Redesigning a nanobody against a copper A domain protein

The target is a cytochrome oxidase subunit II copper A binding domain-containing protein from an Acidobacteriota bacterium.

Target sequence: MRRSMKKGGEAIAVAVVLMSHHMAAADLPVHEVQVLASKFAFDPPTIQVTTGEPVRLVIRSKDTVHGFSIPKLKIDVRVPKVGDPVMVEFIAPSPGRFEIACSEFCGSGHGQMKAALISVAPATTNR

Starting nanobody, numbered sequentially rather than by an antibody scheme: EVQLVESGGGLVQAGGSLRLSCVASGITNSLDNGAWYRQPPGNERDWVATIFRTLTSYADSVKGRFTVSRDNAKNTLYLQMNSLEPEDTATYYCWDRRSKIWGQGTLVTVSS

Computed backbone of the complex, before any changes:
């Protein structure tokens, strides 16, 4: 049960989650992905999204300050060593591969710290 | 039950403009997570634009020419299409991600 760092009581955290679910009368169709930055990788190393869908990345660091950048989408955020996760919201782009790179110097393997965002076309028969 | 009805399509000369509307009706519907797609004749349905809360995004082929917007009081999603080109000829569909429902489509024909 490893939620983010600041929870108001673990037993009450279950109730808070349920209350948050009650407040959301309908699920918002946001594709949420947890991303962990560490020396020298992003996990998962590939994020697949469907073109045109809203996406939320919840990004945290395991160790040091990192950057999270998707240059083709003009996304560039700092991921601090401690504190709350960094949230990035965007609309999944046209089909293609979009490089993710660390944009804050984080050590000797910094230049190899990469991942990919893969945007795939939606199925036209999806219901 | 949710229904989406597109309107505003028609025949327009290249360089012209059209505004498409998608009216959502039903008990609990809101187009706060809506999108426009288009299907050119003989081709697959392609993404055009999405609006999600305050975020908007567009296919590269329409950036700078098309604008998606929403009027929540009217449960209506709009697509303003400017500087239309013959390649924009397609049936345009409204998509509501919350209900996963497509509209019936509205035909846009752009003549040279």
């Amino acid at each position: 049960m490893r939620r983010s760092m600041k929870k108001g009581g673990e037993a009450i955290a279950v109730a808070v989650v349920l209350m948050s679910h009650h407040m959301a009368a309908a699920d918002l169709p946001v594709h949420e992905v947890q991303v962990l930055a560490s020396k020298f990788a992003f996990d998962p190393p590939t994020i697949q999204v469907t073109t045109g869908e809203p996406v939320r990345l919840v990004i945290r660091s395991k160790d040091t300050v990192h950057g999270f950048s998707i240059p083709k989408l003009k996304i560039d955020v700092r991921v601090p060593k401690v504190g709350d996760p960094v949230m990035v919201e965007f609309i999944a782009p046209s089909p293609g591969r979009f490089e993710i790179a660390c944009s804050e110097f984080c050590g000797s393997g910094h230049g190899q710290m990469k991942a990919a965002l893969i945007s795939v076309a939606p199925a036209t028969t999806n219901r | 039950e949710v229904q989406l009805v597109e309107s505003g399509g028609g025949l327009v000369q290249a360089g012209g403009s059209l505004r498409l509307s998608c009216v959502a009706s039903g008990i609990t519907n809101s187009l706060d997570n809506g999108a426009w797609y288009r299907q050119p004749p003989g081709n697959e349905r392609d993404w055009v634009a999405t609006i999600f809360r305050t975020l908007t995004s567009y296919a590269d082929s329409v950036k700078g020419r098309f604008t998606v917007s929403r009027d929540n009081a009217k449960n209506t999603l709009y697509l303003q299409m400017n500087s239309l080109e013959p390649e924009d000829t397609a049936t345009y569909y409204c998509w509501d991600r919350r209900s996963k429902i497509w509209g019936q489509g509205t035909l846009v024909t752009v003549s040279s």

All structures and binding effects described here are computed predictions, not laboratory measurements.

1. What is the predicted binding consequence of N33->R + R98->F? Binder N33, in CDR1, hydrogen-bonds to the backbone of target P29 and rests against target P54, while R98, in CDR3, only grazes target A26 through P29. Result: None. The starting design remains the incumbent, the best design so far. Neither new side chain keeps a steady contact, and binder R97 loses its hydrogen bond to target G52. New contacts from binder I101 and W102 to target N126 and A123 may offset those losses.

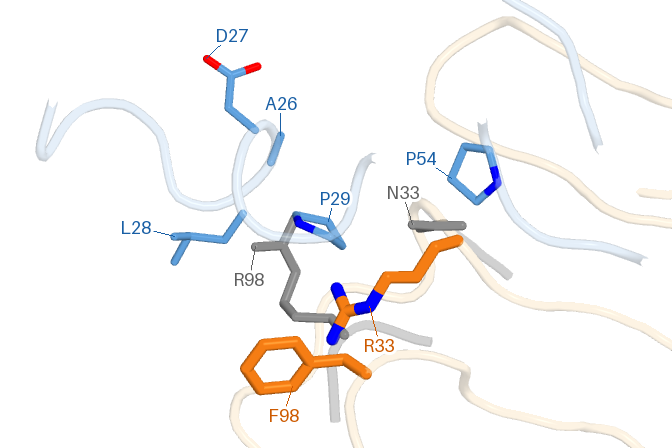
N33->R + R98->F near target A26 through P29 and P54, with old side chains gray, new ones orange and target residues blue. Throughout, dashed lines are the polar contacts of just the one model drawn; the text goes by what most predictions agree on, which may be fewer bonds.

2. Would ordering R53->K be expected to give me a better binder than I have now? Binder R53, in CDR2, lies against target L28. Result: No, a binder predicted to be about equivalent, so the incumbent stays. Lysine keeps the contact and forms a salt bridge with target E89, but also sits near the positive target R56. Attraction and repulsion may roughly cancel.

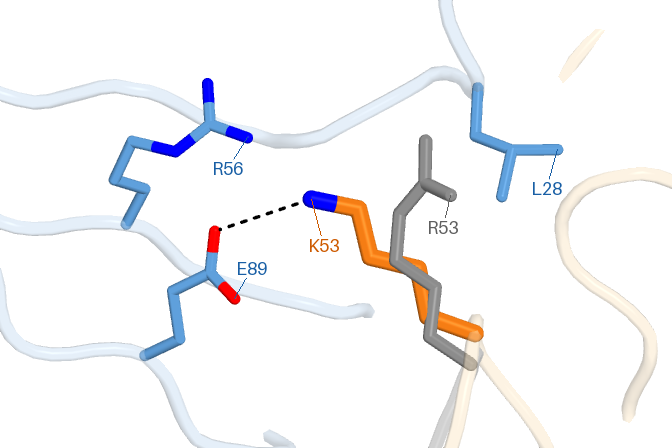
R53->K with target L28, R56 and E89.

3. Does L55->F + S57->D + R98->Y leave predicted affinity intact? In the binder's CDR2, L55 covers target E89, F90 and I91, and S57 also meets I91. Binder R98 skims target A26 through P29. Result: No, predicted affinity drops, and the incumbent stays. The binder shifts: F55 reaches only target E89, D57 lies against target I91, and Y98 meets target P29. Reduced coverage of the strand or a charge beside nonpolar I91 could be responsible.

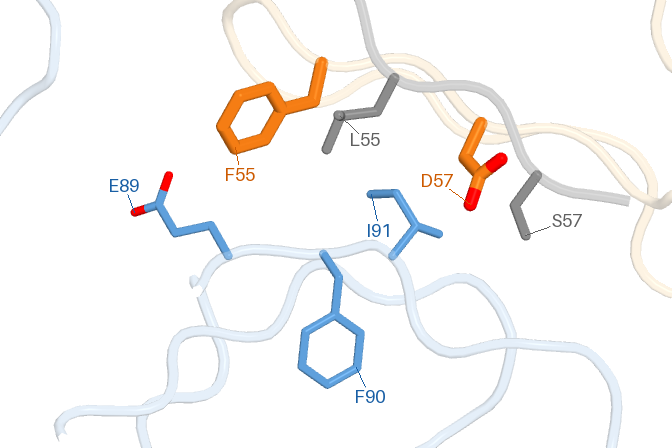
L55->F + S57->D with target E89, F90 and I91.

4. Relative to the incumbent, would N33->I + F52->I + S57->A be expected to raise or lower binding? Binder N33 touches target P29 and P54, F52 in CDR2 sits against target V30 and P54, and S57 meets target I91. Result: Lower it, most likely, so the variant is dropped. It has no reliable placement on the target from which to read contacts. Isoleucine lacks both asparagine's polar group and phenylalanine's broad ring, and either loss could matter.

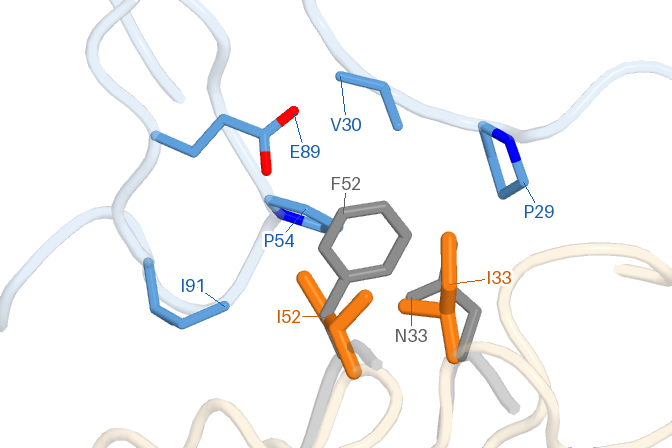
N33->I + F52->I, overlaid on the earlier design's pose, with target P29, V30, P54, E89 and I91.

5. Would swapping the incumbent for T50->I + L55->I + W95->Y improve our hit? Binder T50, in CDR2, hydrogen-bonds to the backbone of target G52 and touches target I91. Binder L55 covers target E89 through I91, while W95, in CDR3, has no lasting contact. Result: No, a large predicted setback, and the incumbent stays. The bound arrangement becomes uncertain. Losing threonine's hydroxyl is a plausible cause, though the other changes may contribute.

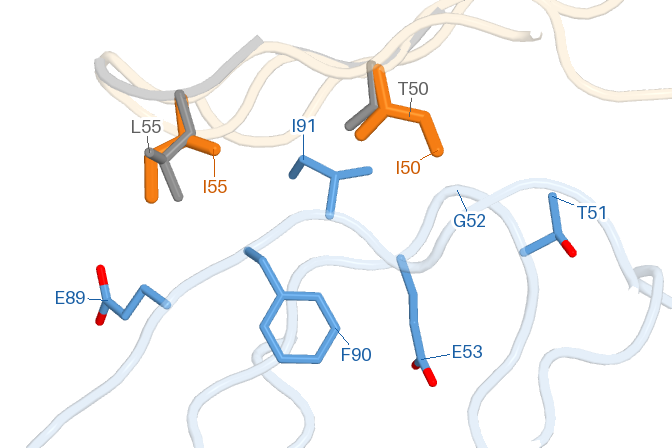
T50->I + L55->I, overlaid on the earlier design's pose, with target T51 through E53 and E89 through I91.

6. What verdict describes the predicted effect of N33->R + R98->G on binding? Binder N33 bonds to the backbone of target P29 and touches target P54, while R98 brushes target A26 through P29. Result: Improvement. This variant becomes the incumbent. Binder R33 lies against both target prolines, and G98 makes no steady contact. Binder R97 trades its hydrogen bond to target G52 for a salt bridge with target E53, while W102 gains contact with target P122 and a hydrogen bond to the backbone of target A123. Variant 1 differs only in having phenylalanine at 98, so glycine is the better partner for R33, perhaps because it lets CDR3 settle more freely.

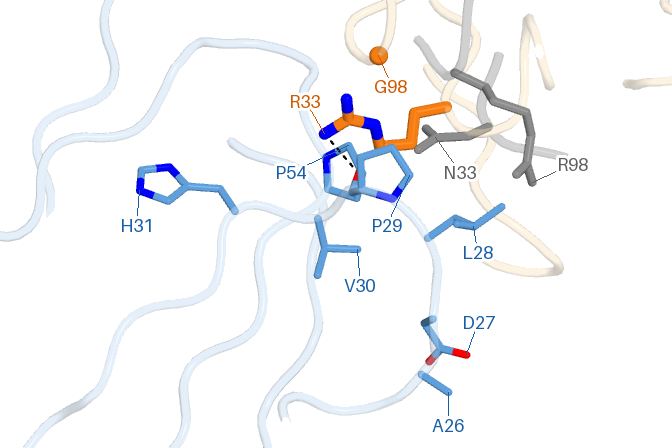
N33->R + R98->G with target A26 through H31 and P54.

7. Would ordering R53->K + L55->P + A59->G give me a better binder? In the incumbent's CDR2, R53 forms a salt bridge with target D27 near target R56, L55 rests on target F90 and I91, and A59 grazes target S94. Result: No, a binder predicted to be far worse, and it is set aside. No dependable complex emerges. Since R53->K was neutral in the starting design, suspicion falls on proline, which restricts the backbone and removes leucine's reach, but its effect is not isolated.

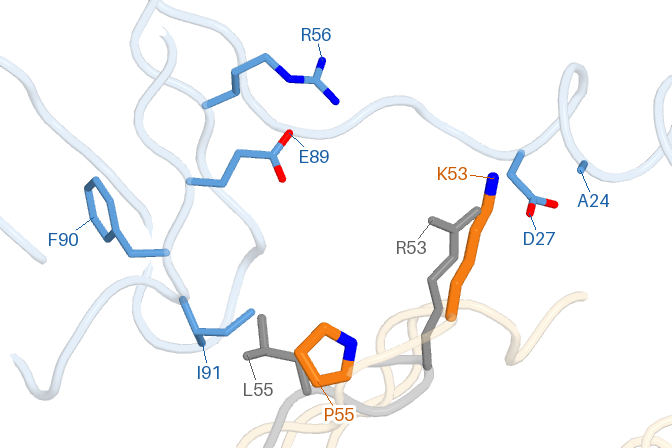
R53->K + L55->P with target A24, D27, R56 and E89 through I91.

8. Does D32->Y + F52->D + R97->K leave modelled affinity intact? Binder D32, in CDR1, just reaches target L28 and P29, F52 lies on target V30 and P54, and R97 pairs with target E53. Result: No, modelled affinity drops sharply, and the incumbent stays. The variant cannot be placed with confidence. Putting a carboxylate against valine and proline in place of an aromatic ring is probably costly, although the other changes could share the blame.

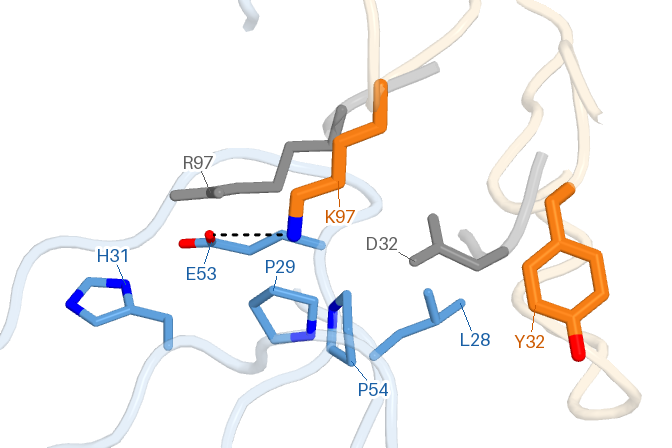
D32->Y + R97->K with target L28, P29, H31, E53 and P54.

9. Would A59->S + W95->M be expected to raise or lower binding relative to the incumbent? Binder A59 skims target S94, and W95 now rests against target P122. Result: Lower it, most likely, so neither change is kept. Binder S59 still only skims S94, and M95 has no steady partner. Binder W102 loses target P122 and A123, and binder F52 replaces L55 against target I91. The large ring at 95 may help support the patch around P122 in this pose.

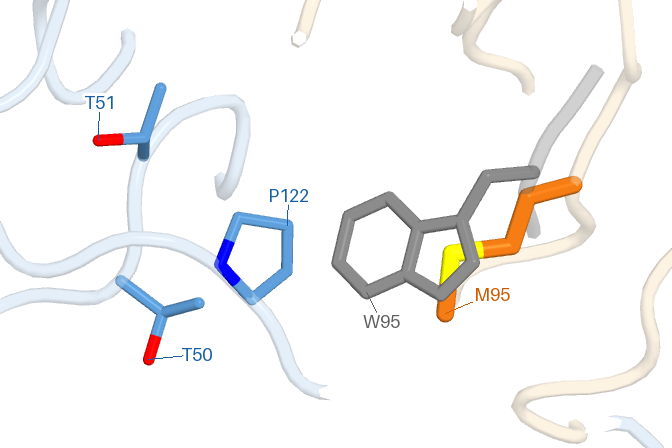
W95->M with target T50, T51 and P122.

10. Would replacing the incumbent with L55->N + I101->E improve our hit? Binder L55 sits on target F90 and I91, and I101, in CDR3, touches target N126. Result: No, a major predicted setback, and the incumbent holds. There is no trustworthy pose to inspect. Both changes replace a nonpolar contact with a group that prefers water, which may make the interface harder to bury.

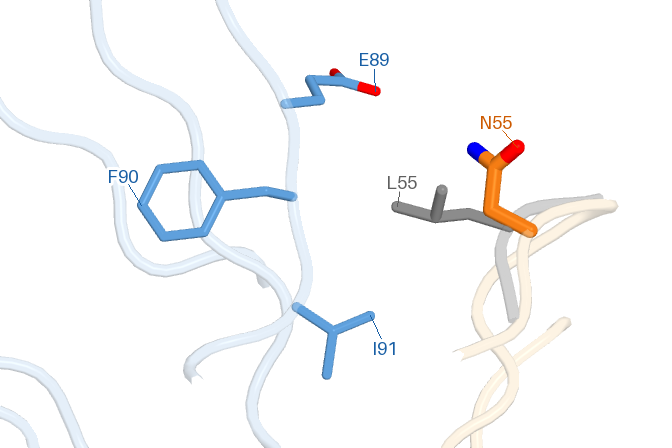
L55->N, overlaid on the earlier design's pose, with target E89, F90 and I91.

11. What is the predicted consequence of R33->I + L55->M + S57->W? Binder R33 lies against target P29 and P54, L55 against target F90 and I91, and S57 against target I91. Result: Decline. The predicted loss is large, the binder's position is unresolved, and the variant is dropped. All the new side chains are hydrophobic, so greasiness alone seems insufficient. Tryptophan may simply be too bulky beside I91.

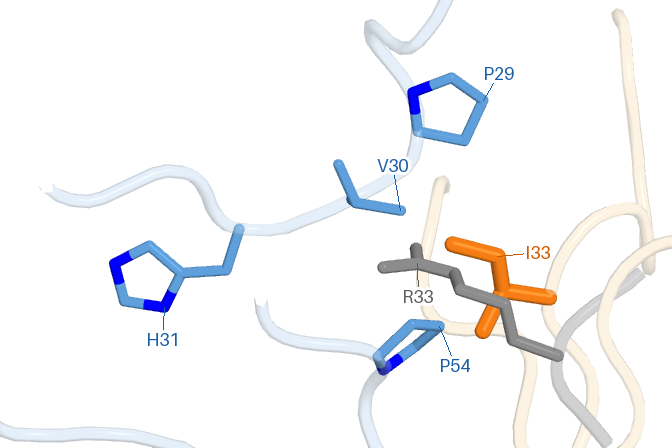
R33->I with target P29, V30, H31 and P54.

12. Would ordering N29->L get me a better binder than the incumbent? Binder N29, in CDR1, makes only glancing contact with target L28. Result: No, a binder predicted to be worse, so asparagine stays. Leucine finds no steady partner and nothing else at the interface changes, so the contacts do not explain the loss.

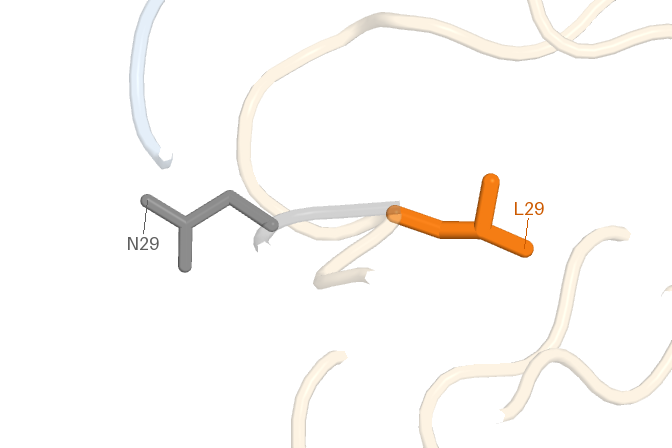
N29->L, with the old binder overlaid on the new pose and no target residue near enough to draw.

13. Does predicted affinity stay intact with L55->T + S57->V? Binder L55 touches target F90 and I91, and S57 shares I91. Result: No, predicted affinity falls steeply, and the incumbent stays. No convincing bound pose appears. Both replacements branch close to the backbone, which may crowd the target strand while failing to match leucine's reach.

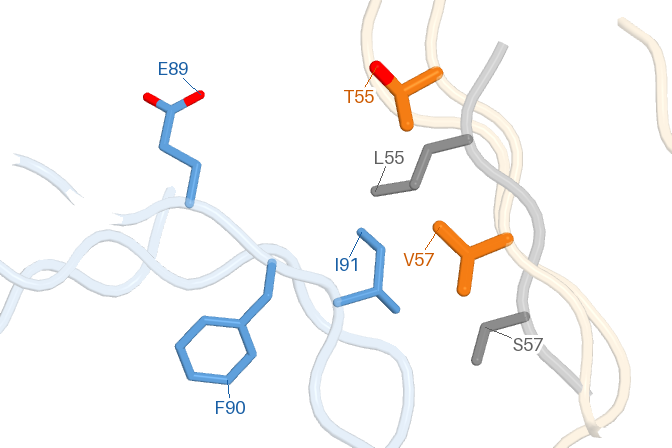
L55->T + S57->V with target E89, F90 and I91.

14. Relative to the incumbent, would S57->G be expected to raise or lower binding? Binder S57 rests against target I91. Result: Raise it, most likely, and this variant becomes the incumbent. Glycine hardly reaches I91, and the binder shifts. In its framework, W47 gains target P93 and D60 forms a backbone hydrogen bond with target S94, while R97 in CDR3 gains target P54. Binder Y37 lets go of target T51 and P122, and R45 of target T124. Removing the side chain may provide room or flexibility for a better fit. That agrees with the losses of variants carrying D, A, W or V here, although each had other changes.

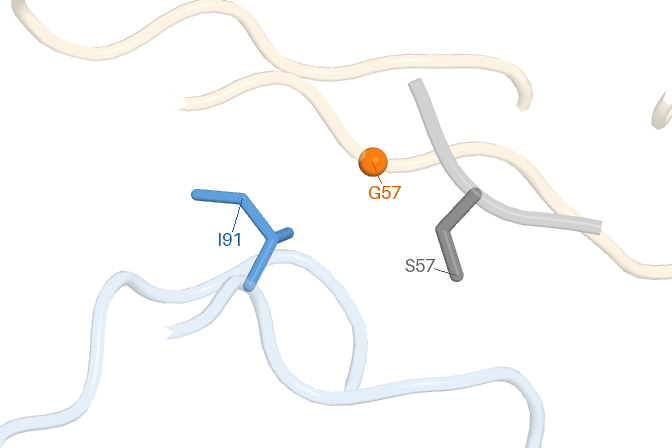
S57->G with target I91.

15. Would swapping the incumbent for T28->N improve our hit? Binder T28, in CDR1, has no lasting contact with the target. Result: No, it is predicted to be a lateral change, and it is not kept. Asparagine also stays off the interface, which probably explains the tolerance. Binder R97 loses a hydrogen bond to the backbone of target P29 at no evident cost.

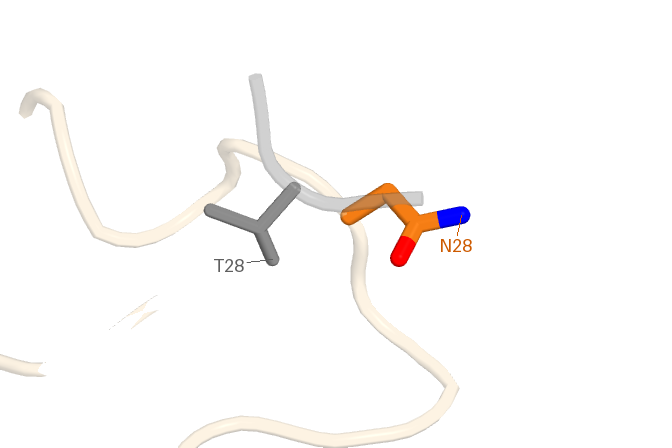
T28->N, with no target residue near enough to draw.

16. Which verdict sums up the predicted effect of S30->N + R33->N + G34->S? All lie in the binder's CDR1, where R33 now touches target L28, and S30 and G34 make no steady contact. Result: Improvement. This variant becomes the incumbent. The restored N33 only brushes target P29 and P54, and N30 and S34 have no steady partners. Binder D60 settles against target S94, and R97 moves its hydrogen bond from the backbone of target P29 to that of G52. The benefit may come indirectly from a reshaped loop, and no single change can take the credit.

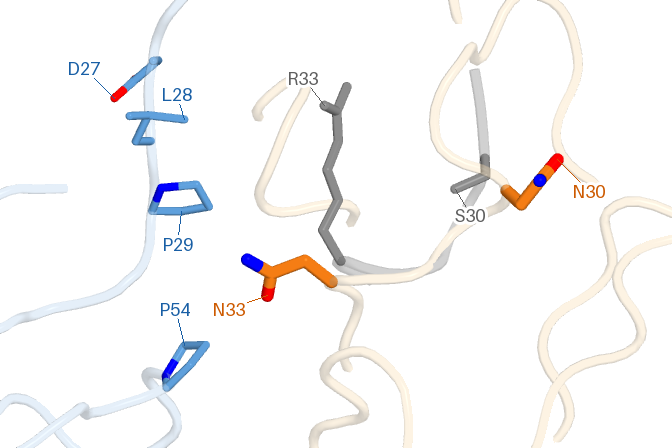
S30->N + R33->N with target D27, L28, P29 and P54.

The best design overall is variant 16, which is predicted to bind far better than the start and has a confidently modelled interface. Its net changes are S30->N + G34->S + S57->G + R98->G.

Final sequence: EVQLVESGGGLVQAGGSLRLSCVASGITNNLDNSAWYRQPPGNERDWVATIFRTLTGYADSVKGRFTVSRDNAKNTLYLQMNSLEPEDTATYYCWDRGSKIWGQGTLVTVSS

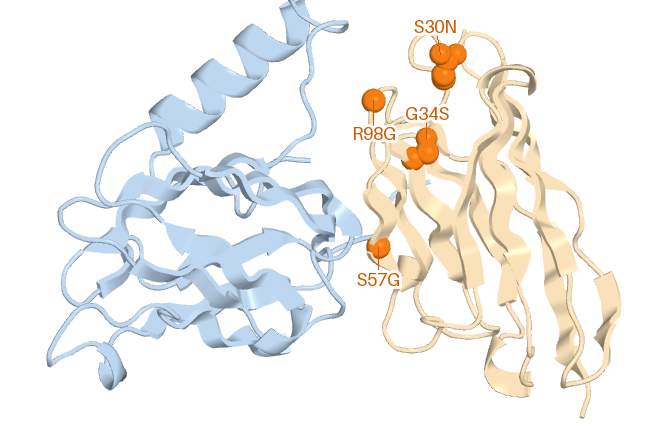
The final complex, with the target pale blue, the binder pale orange and side chains that differ from the start as orange spheres.

What does this target want from a binder? The predictions favor a largely nonpolar center against its strands and neighboring loops. Binder L55 covers target E89, F90 and I91, the ring of F52 lies on target V30 and P54, and framework W47 spans target T51, G52, I91 and P93. Every variant that replaces L55 or F52 is predicted to bind worse, though neither is ever changed alone.

Polar groups appear to hold that center in register. Threonine at binder position 50 and arginine at 97 both hydrogen-bond to the backbone of target G52, and the long arginine also lies along target P29, E53 and P54. At the edges, binder D60 makes a backbone hydrogen bond with target S94, the positive K100 pairs with target D27, and R45 and W102 touch target T125 and R127, respectively.

The predictions also favor glycine at binder position 57 and, less cleanly, at 98. None of the retained changes makes a substantial contact itself, so they seem to work by helping other residues fit. The changes to avoid, judging mostly from combined variants, are charge at 52, bulk or charge at 57, isoleucine at 33 or 50, and substitutes for leucine at 55, even hydrophobic ones. Lightly contacting positions also deserve care, as the predicted loss with N29->L shows.